# Side-chain changes in a nanobody modelled against a Caldilineae CoA pyrophosphatase

A tryptophan, set in a loop between an isoleucine and an alanine, is the most distinctive residue of the site considered here on the CoA pyrophosphatase from Caldilineae. The binder was a 124-residue nanobody (VHH). All structures and effects on binding described here came from computational prediction, and none was measured.

Target sequence: MKHDDSPIRTPFPPLIQALATRLRGPLPGRPAQARMAPRPRPGWDPSFRPPVPPREGGVLVLLYPCQDELCLPLIRRTEYNGAHSGQISLPGGAREPSDPDLIATAIREAHEEIGVDPKQITVLGTLTPLYIWASNFQVQPAVGWTPNRPAFQIDPREVAELLEVAISDLQNPANRHEEEWELRGHKVHVPFFKIHNHIVWGATAMILSELLAVMEEKATLS

Starting nanobody: QVQLVESGGGLVQAGGSLRLSCAASGRTFSIAAMGWFRQAPGKEREFVAAIFINVGITYYADSVKGRFTISRDNAKNTVYLQMNSLKPEDTAVYYCAADKDVFDNEYPLDFDYWGQGTQVTVSS

The predicted pose of the binder on its target:
């Protein structure tokens, strides 16, 4: 399982090295995000202009080895007053004045929410920013790597459940679905990942769709 | 906590108009959307209209499109429902509702806070 040939300096796995290289190049962008976008998605039209400046936020895609696989953590956020659905999201949150950038925001929020050690995270790059119209947030996804499974410590005030999701599960076509949902009297065509019994859709699925496109090596549009 | 207080209900003749108001108080900075639902006797509560506080995007049930208009006054933490061309089938208790501002909530309209309701009666 583990290779014990470099205990002090562990090189990046080849997959992580390739990902880091690709994140420094052109990103797949909105076309890759669109594959997992609900239809319609308010605010998705490129001509949409928020009436006030968007709030800034960051989310972290943290990659780590788990049981001979590459995994990332997702969270189910704590419900307020018991009414919100348990939507699955990436760790993250709003920028604070002390954050020098949105990558710092993503890492600080992940530390607060699930206890990951910022010193153990190597930033590989970023994905394409995504606007969330309902909360008026512009969200910057950051991609990080850590060589060992984190000792997660959930903050129950913020996080109801931690999910460790294998990249192979996200790549498996059997776990990708599309359905028509009725959301407050409107029919919405919703692509989603079903990972075990958890539904991952919306902004989180769109960000993960771009991640998967970067990992596939081939051009995403040609 | 957020408290919602409706006003503006009453009795009106068919074809008339009413304007409902819903004033929010408390931790109002945590509200992403506000809206209106209604419940007629013996029927399930149904969605009427909603507005997203930060972006001003609105949604309407098909049964009220073109007749009802939702609007906001963010300085007063108040939303309004202008109801025109009222019909007897619009008779119901109208409830104001508010949804929390959750950072990455893609489709929030899952309202957490509710008012006590205001009666609207449309007579023929």
């Amino acid at each position: 399982m583990k290779h014990d040939d470099s205990p002090i300096r562990t090189p990046f796995p080849p997959l992580i090295q390739a990902l880091a290289t690709r994140l420094r190049g052109p990103l797949p962008g909105r076309p890759a995000q669109a594959r997992m976008a609900p239809r319609p998605r308010p605010g998705w039209d490129p001509s949409f202009r928020p009436p006030v400046p968007p709030r800034e936020g960051g989310v972290l895609v943290l990659l780590y080895p788990c049981q001979d696989e590459l995994c990332l953590p997702l969270i189910r956020r704590t419900e307020y007053n018991g009414a919100h659905s348990g939507q699955i999201s990436l760790p993250g949150g709003a920028r604070e004045p002390s954050d020098p950038d949105l990558i710092a925001t993503a890492i600080r929020e992940a530390h607060e929410e699930i206890g990951v050690d910022p010193k153990q995270i190597t930033v590989l790059g970023t994905l394409t920013p995504l606007y969330i119209w309902a909360s008026n947030f512009q969200v910057q996804p950051a991609v990080g790597w850590t060589p060992n499974r984190p000792a997660f410590q959930i903050d129950p005030r913020e996080v109801a459940e931690l999910l460790e999701v294998a990249i192979s599960d996200l790549q498996n076509p059997a776990n990708r679905h599309e359905e028509e949902w009725e959301l407050r009297g409107h029919k919405v065509h919703v692509p989603f990942f079903k990972i075990h019994n958890h539904i991952v859709w919306g902004a989180t699925a769109m960000i993960l769709s771009e991640l998967l496109a970067v990992m596939e090596e081939k051009a995403t549009l040609s | 906590q957020v408290q919602l207080v409706e006003s503006g209900g009453g009795l009106v003749q068919a074809g008339g108009s009413l304007r409902l108001s819903c004033a929010a108080s408390g931790r109002t900075f945590s509200i992403a959307a506000m809206g209106w639902f209604r419940q007629a006797p013996g029927k399930e509560r149904e969605f009427v209209a909603a507005i997203f506080i930060n972006v001003g995007i609105t949604y309407y049930a098909d049964s009220v499109k073109g007749r009802f208009t939702i609007s906001r006054d963010n300085a007063k933490n108040t939303v309004y429902l202008q109801m025109n061309s009222l019909k007897p089938e619009d008779t119901a208790v109208y409830y104001c509702a508010a949804d929390k501002d959750v950072f990455d909530n893609e489709y929030p309209l899952d309202f957490d806070y509710w008012g006590q309701g205001t009666q609207v009666t449309v007579s023929s």

Residues are numbered sequentially along each chain, without an antibody numbering scheme. Every change was made in the nanobody, and each mutant was compared with the parent sequence, meaning the best design up to that point. The starting nanobody could not be placed reliably on the target.

## D101→K and F103→S

With D101→K and F103→S in CDR3, predicted affinity was lower. The first change reversed a charge, and the second replaced an aromatic ring with a small polar group. Neither the mutant nor the parent sequence had a dependable binding pose, so the decline could not be traced to particular contacts.

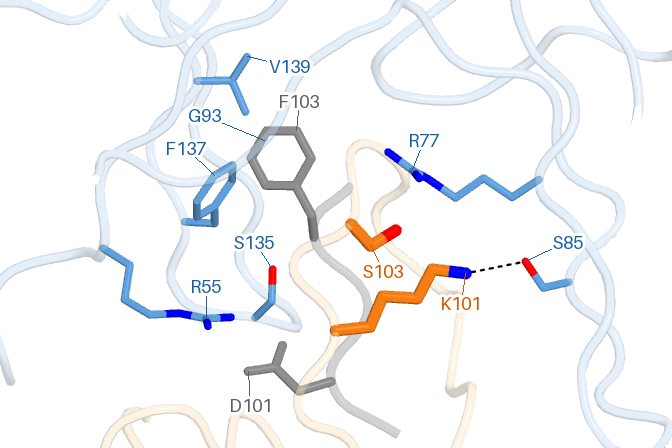
D101→K and F103→S are shown near target R55, S135, F137 and V139, with old side chains in gray, new ones in orange and target residues in blue. In every panel, a dashed line is a polar contact in that particular model; the text goes by what most predictions agree on, which may be fewer bonds.

## F52→H and V55→I

The CDR2 mutant carrying F52→H and V55→I came out behind in the prediction. Histidine offered a smaller, more polar ring than phenylalanine, while isoleucine added a carbon to valine's branched side chain. The nanobody's position remained uncertain, leaving no contacts from which to judge either change.

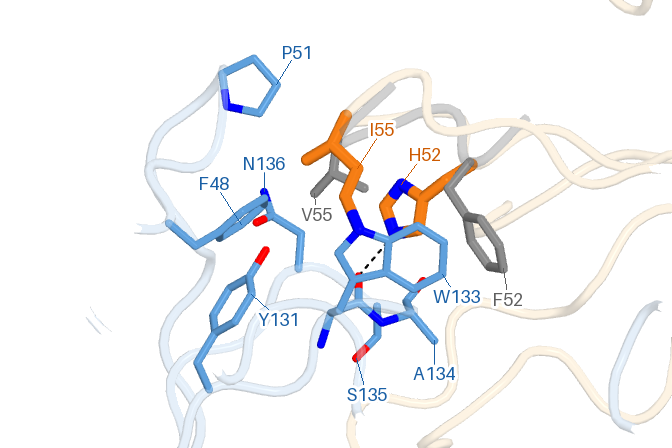
F52→H and V55→I are shown with target F48, P51, W133, A134 and N136.

## D110→S and D112→S

Together, D110→S and D112→S were predicted to diminish binding. They removed two negative charges from the end of CDR3 and left short, neutral hydroxyl groups. No trustworthy pose emerged to explain the result, and the starting sequence was retained.

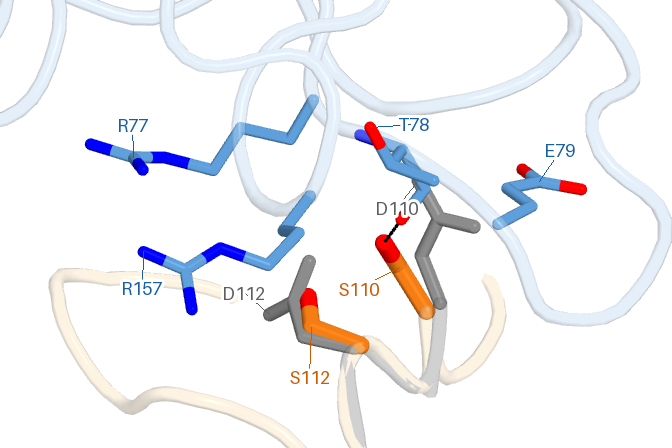
D110→S and D112→S are shown near target R77, T78, E79 and R157, with the old binder laid onto the new pose.

## A32→F and V55→W

Predicted binding was weaker after A32→F in CDR1 and V55→W in CDR2. Both changes put large aromatic groups in place of small aliphatic ones. Such rings can bury considerable surface where there is room for them, but this mutant still lacked a well-defined placement on the target.

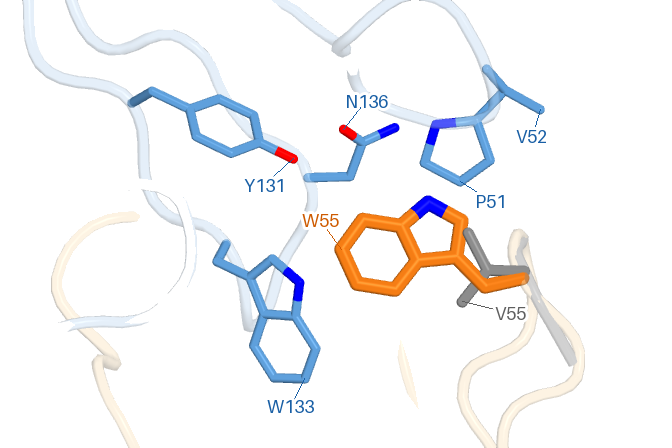
V55→W is shown near target P51, V52, Y131, W133 and N136, with the old binder laid onto the new pose.

## N54→V

The single CDR2 change N54→V was predicted to boost binding. The nanobody now adopted a credible pose, in which its V54 rested against target N136. Valine is close to asparagine in size but has no amide to strip of water on burial, which may have helped CDR2 settle against this loop. Because the earlier pose was uncertain, that explanation remained an inference. N54→V was carried forward in the new parent sequence.

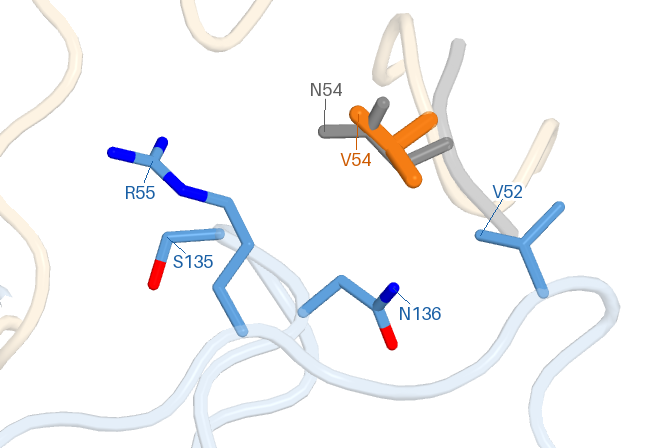
N54→V is shown beside target V52, R55, S135 and N136.

## E106→I

Predicted affinity was much lower with E106→I in CDR3. In the parent sequence, the nanobody's E106 formed a salt bridge with target R41, lay against target W201, G202 and A203, and made a backbone hydrogen bond to target Q87. With isoleucine, the complex could no longer be modelled reliably. A branched hydrocarbon cannot pair with arginine, so the position probably depended on glutamate's charge and reach. As a lone change, this one tied the loss directly to position 106.

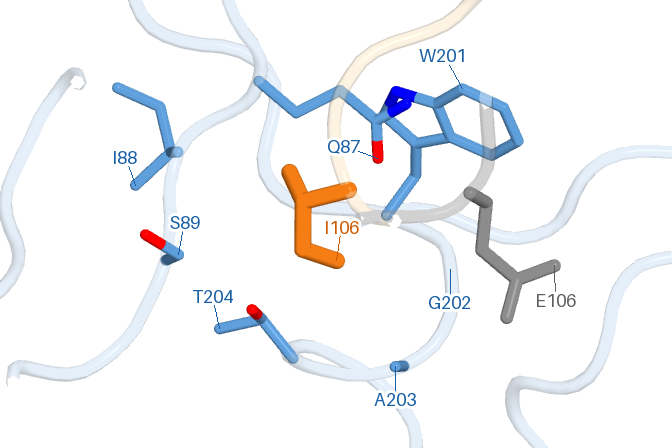
E106→I is shown near target Q87, S89, W201, G202 and A203, with the mutant laid onto the earlier design's pose.

## D104→N and D112→S

The CDR3 changes D104→N and D112→S left the mutant far behind in the prediction. The nanobody's D104 had made a salt bridge with target R77 and a hydrogen bond to target S89, whereas its D112 had sat near the similarly charged target E79. The mutant had no dependable pose. Asparagine keeps aspartate's shape but lacks its charge, making the lost R77 pairing the likelier cause, although the two changes were not separated.

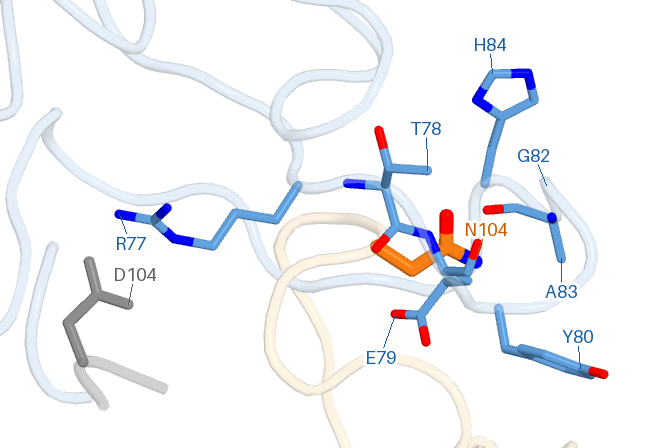
D104→N is shown near target R77, T78, E79 and Y80, with the mutant laid onto the earlier design's pose.

## F52→Y and P108→L

Combining F52→Y in CDR2 with P108→L in CDR3 gave stronger predicted binding. Tyrosine lay against target W133 and A134 just as phenylalanine had, preserving the ring while adding a hydroxyl. The nanobody's P108 had made a backbone hydrogen bond to target R184, but L108 only grazed that residue.

These contacts did not account for the gain. Releasing proline's constraint on the backbone may have helped CDR3, but neither change could be credited alone. Both joined N54→V in the parent sequence.

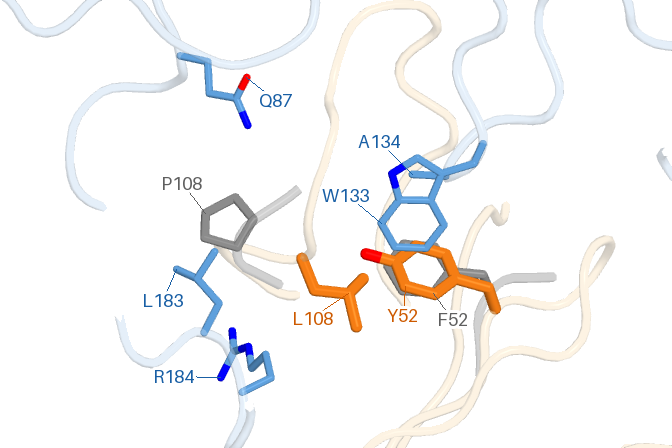
F52→Y and P108→L are shown with target Q87, W133, A134, L183 and R184.

## T58→L

For T58→L in CDR2, predicted affinity was lower. Threonine and leucine each made only marginal contact with target H186, so the interface offered no clear explanation. Threonine favors extended backbone conformations and may have supported the nanobody's own structure better.

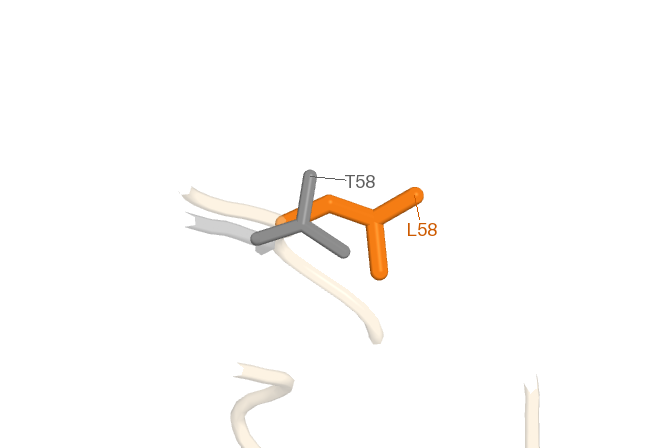
T58→L is shown with no target residue near enough to be drawn.

## Y52→V and Y107→V

Y52→V in CDR2 and Y107→V in CDR3 were together predicted to diminish binding sharply. The nanobody's Y52 had covered target W133 and A134. Its Y107 had fitted against target W133, L183, V188 and W201 while hydrogen bonding to the backbone of target P40. With both rings gone, the pose became uncertain. Valine was presumably too short to span these surfaces and had no hydroxyl to offer, though the share of each position was unresolved.

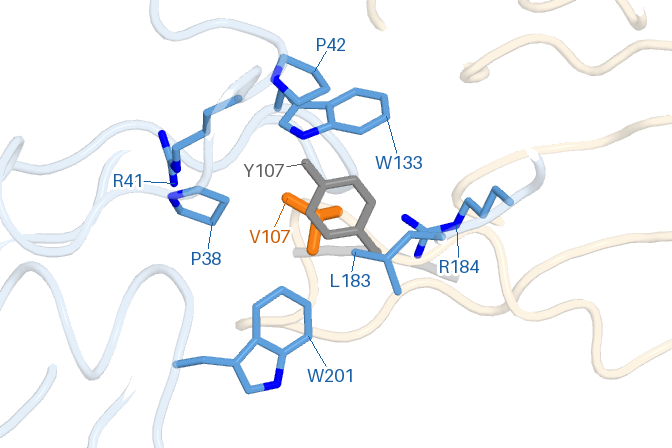
Y107→V is shown among target P38, R41, P42, W133, L183 and W201.

## F29→N and Y52→F

The mutant with F29→N in CDR1 and Y52→F in CDR2 came out behind in the prediction. The nanobody's F29 had brushed target R55, whereas asparagine made no consistent contact. At position 52, phenylalanine kept the packing against target W133 and A134.

Elsewhere, nanobody V55 gained contact with target P51, but nanobody E106 and Y107 lost their packing against target W201 and V188, respectively. The decline may have reflected this loosening of CDR3, and it could not be assigned to the missing tyrosine hydroxyl alone.

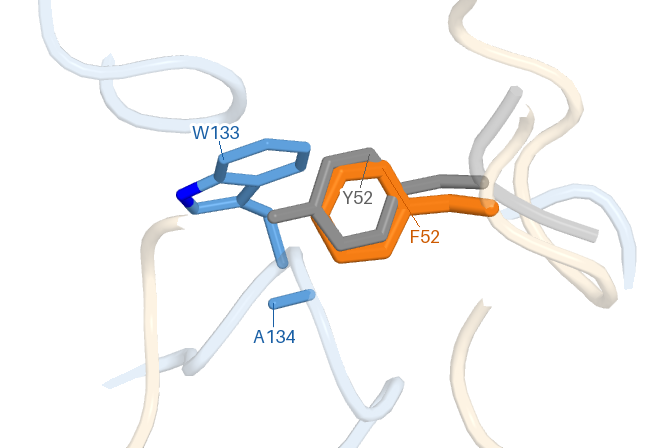
Y52→F is shown against target W133 and A134.

## V55→L and L109→F

Predicted binding was far weaker with V55→L in CDR2 and L109→F in CDR3. In the parent sequence, the nanobody's V55 leaned on target W133, and its L109 made a backbone hydrogen bond to target R184. The mutant could not be positioned with confidence. Both replacements were hydrophobic but larger, so crowding at either position was plausible. Isoleucine and tryptophan at position 55 had also appeared in mutants that fell behind, though always alongside another change.

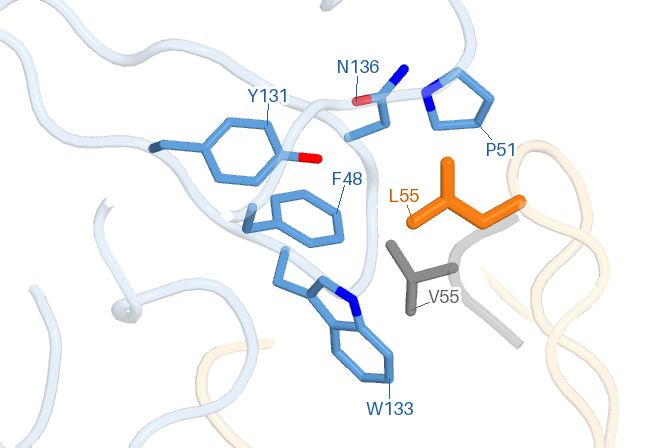
V55→L is shown near target F48, P51, Y131, W133 and N136.

## E106→Y and D110→W

Introducing E106→Y and D110→W into CDR3 made predicted affinity much lower. The nanobody's E106 had paired with target R41, packed along target W201, G202 and A203, and hydrogen bonded to the A203 backbone. Its D110 had touched target A83, close to the negative charge of target E79. No reliable pose survived the changes. Like isoleucine, tyrosine could not supply the salt bridge at position 106, and the bulky tryptophan may have added to the loss.

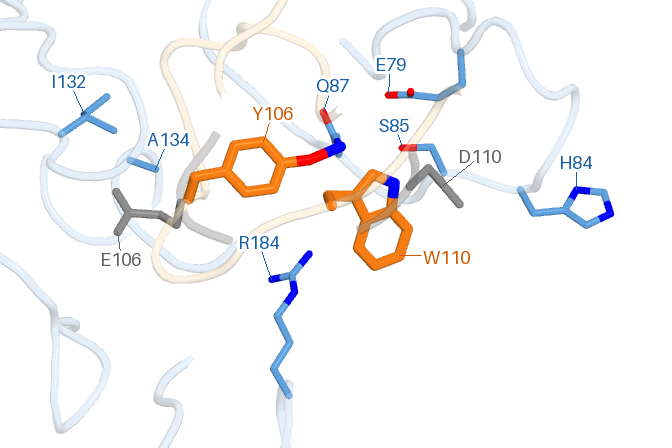
E106→Y and D110→W are shown near target E79, H84, S85, Q87, A134 and R184.

## F103→L and D104→T

The adjacent CDR3 changes F103→L and D104→T fell far behind the parent sequence in the prediction. The nanobody's F103 had nestled among target V59, G92, G93, F137 and V139, with a backbone hydrogen bond to target S135. Leucine kept only the contacts with the two valines. Threonine lost D104's salt bridge to target R77 and hydrogen bond to target S89, and merely skimmed target I132.

Nanobody F29 gained a backbone hydrogen bond to target R55, but nanobody Y59 and E106 lost packing against target W133 and W201, respectively. A flat ring probably suited the glycine-lined surface better than branched leucine did. As with asparagine earlier, a neutral residue at position 104 accompanied a large decline.

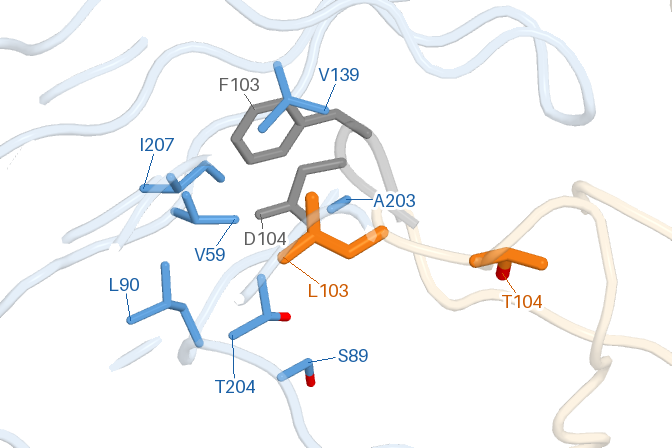
F103→L and D104→T are shown near target V59, S89, L90, V139 and A203, with the old binder laid onto the new pose.

## D110→E and F111→Q

D110→E and F111→Q in CDR3 were predicted to boost binding greatly. The longer acid at position 110 packed against target E79 instead of target A83, although the like charges remained close. Glutamine at position 111, like phenylalanine before it, made only glancing contact with target R184.

More changed elsewhere. Nanobody F47, in the framework, met target G185, while nanobody A50 packed against target R184 and nanobody Y52 hydrogen bonded to it. In exchange, nanobody E106 lost its packing on target A203, and nanobody Y107 lost its contact with target V188 and its hydrogen bond to the target P40 backbone. The pair may have let the R184 loop seat more closely against the nanobody. Both changes were carried forward, with their separate contributions unknown.

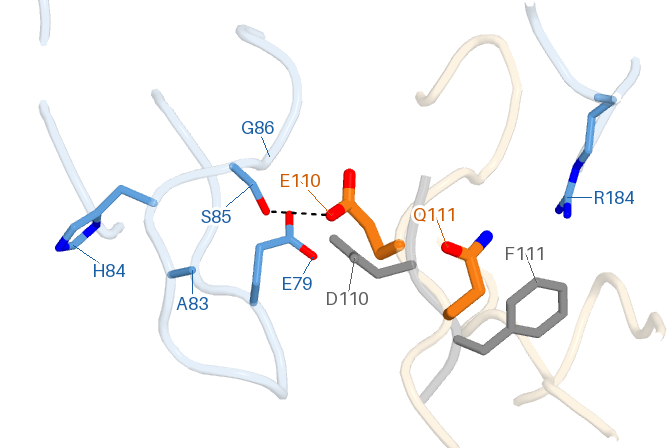
D110→E and F111→Q are shown with target E79, A83, H84, S85, G86 and R184.

## Y113→W

Y113→W, at the end of CDR3, left predicted affinity essentially unchanged. Either ring lay against target Y80, and the larger one found no additional partner. Nanobody E106 lost a backbone hydrogen bond to target W133, with no evident net effect. The parent sequence kept its tyrosine.

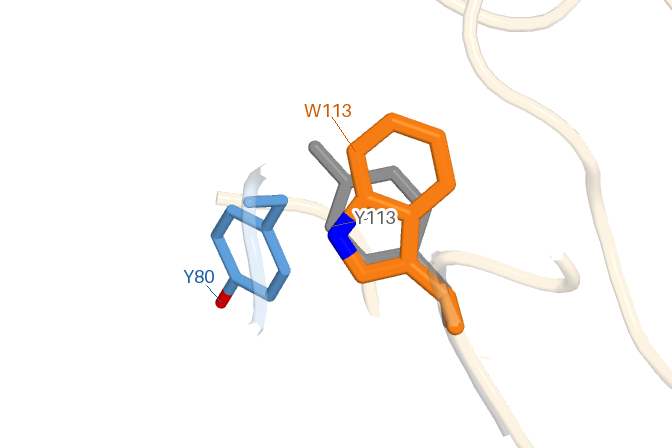
Y113→W is shown beside target Y80.

## The resulting design and the target's preferences

The best design carried F52→Y, N54→V, P108→L, D110→E and F111→Q. Its predicted binding was far stronger than that of the starting nanobody, and its interface was modelled with confidence.

Final nanobody: QVQLVESGGGLVQAGGSLRLSCAASGRTFSIAAMGWFRQAPGKEREFVAAIYIVVGITYYADSVKGRFTISRDNAKNTVYLQMNSLKPEDTAVYYCAADKDVFDNEYLLEQDYWGQGTQVTVSS

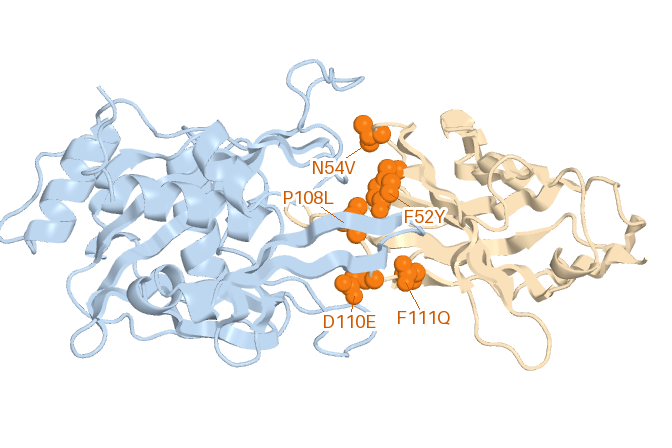
The whole final complex is shown with the target in pale blue, the nanobody in pale orange and the side chains that differ from the start as orange spheres.

The predictions favored acidic side chains facing the target's arginines. The evidence was clearest for nanobody E106 against target R41, followed by nanobody D104 against target R77. In the final model, nanobody D101 and D99 also formed salt bridges with target R55 and R184, respectively.

They also favored aromatic rings at nanobody positions 52, 103 and 107. F103 filled the patch formed by target V59, G92, G93, F137 and V139, while Y52 and Y107 both engaged target W133 and R184. Compact valines suited nanobody positions 54 and 55, beside target N136. Leucine at 108, glutamate at 110 and glutamine at 111 were supported only as members of pairs, and position 113 accepted either tyrosine or tryptophan.

The predictions argued against neutralizing positions 104 or 106, shrinking the central aromatic rings, enlarging position 55 or putting leucine at 58, although most of that evidence came from paired changes. They gave no support to removing the acids near target E79, despite the apparent repulsion there.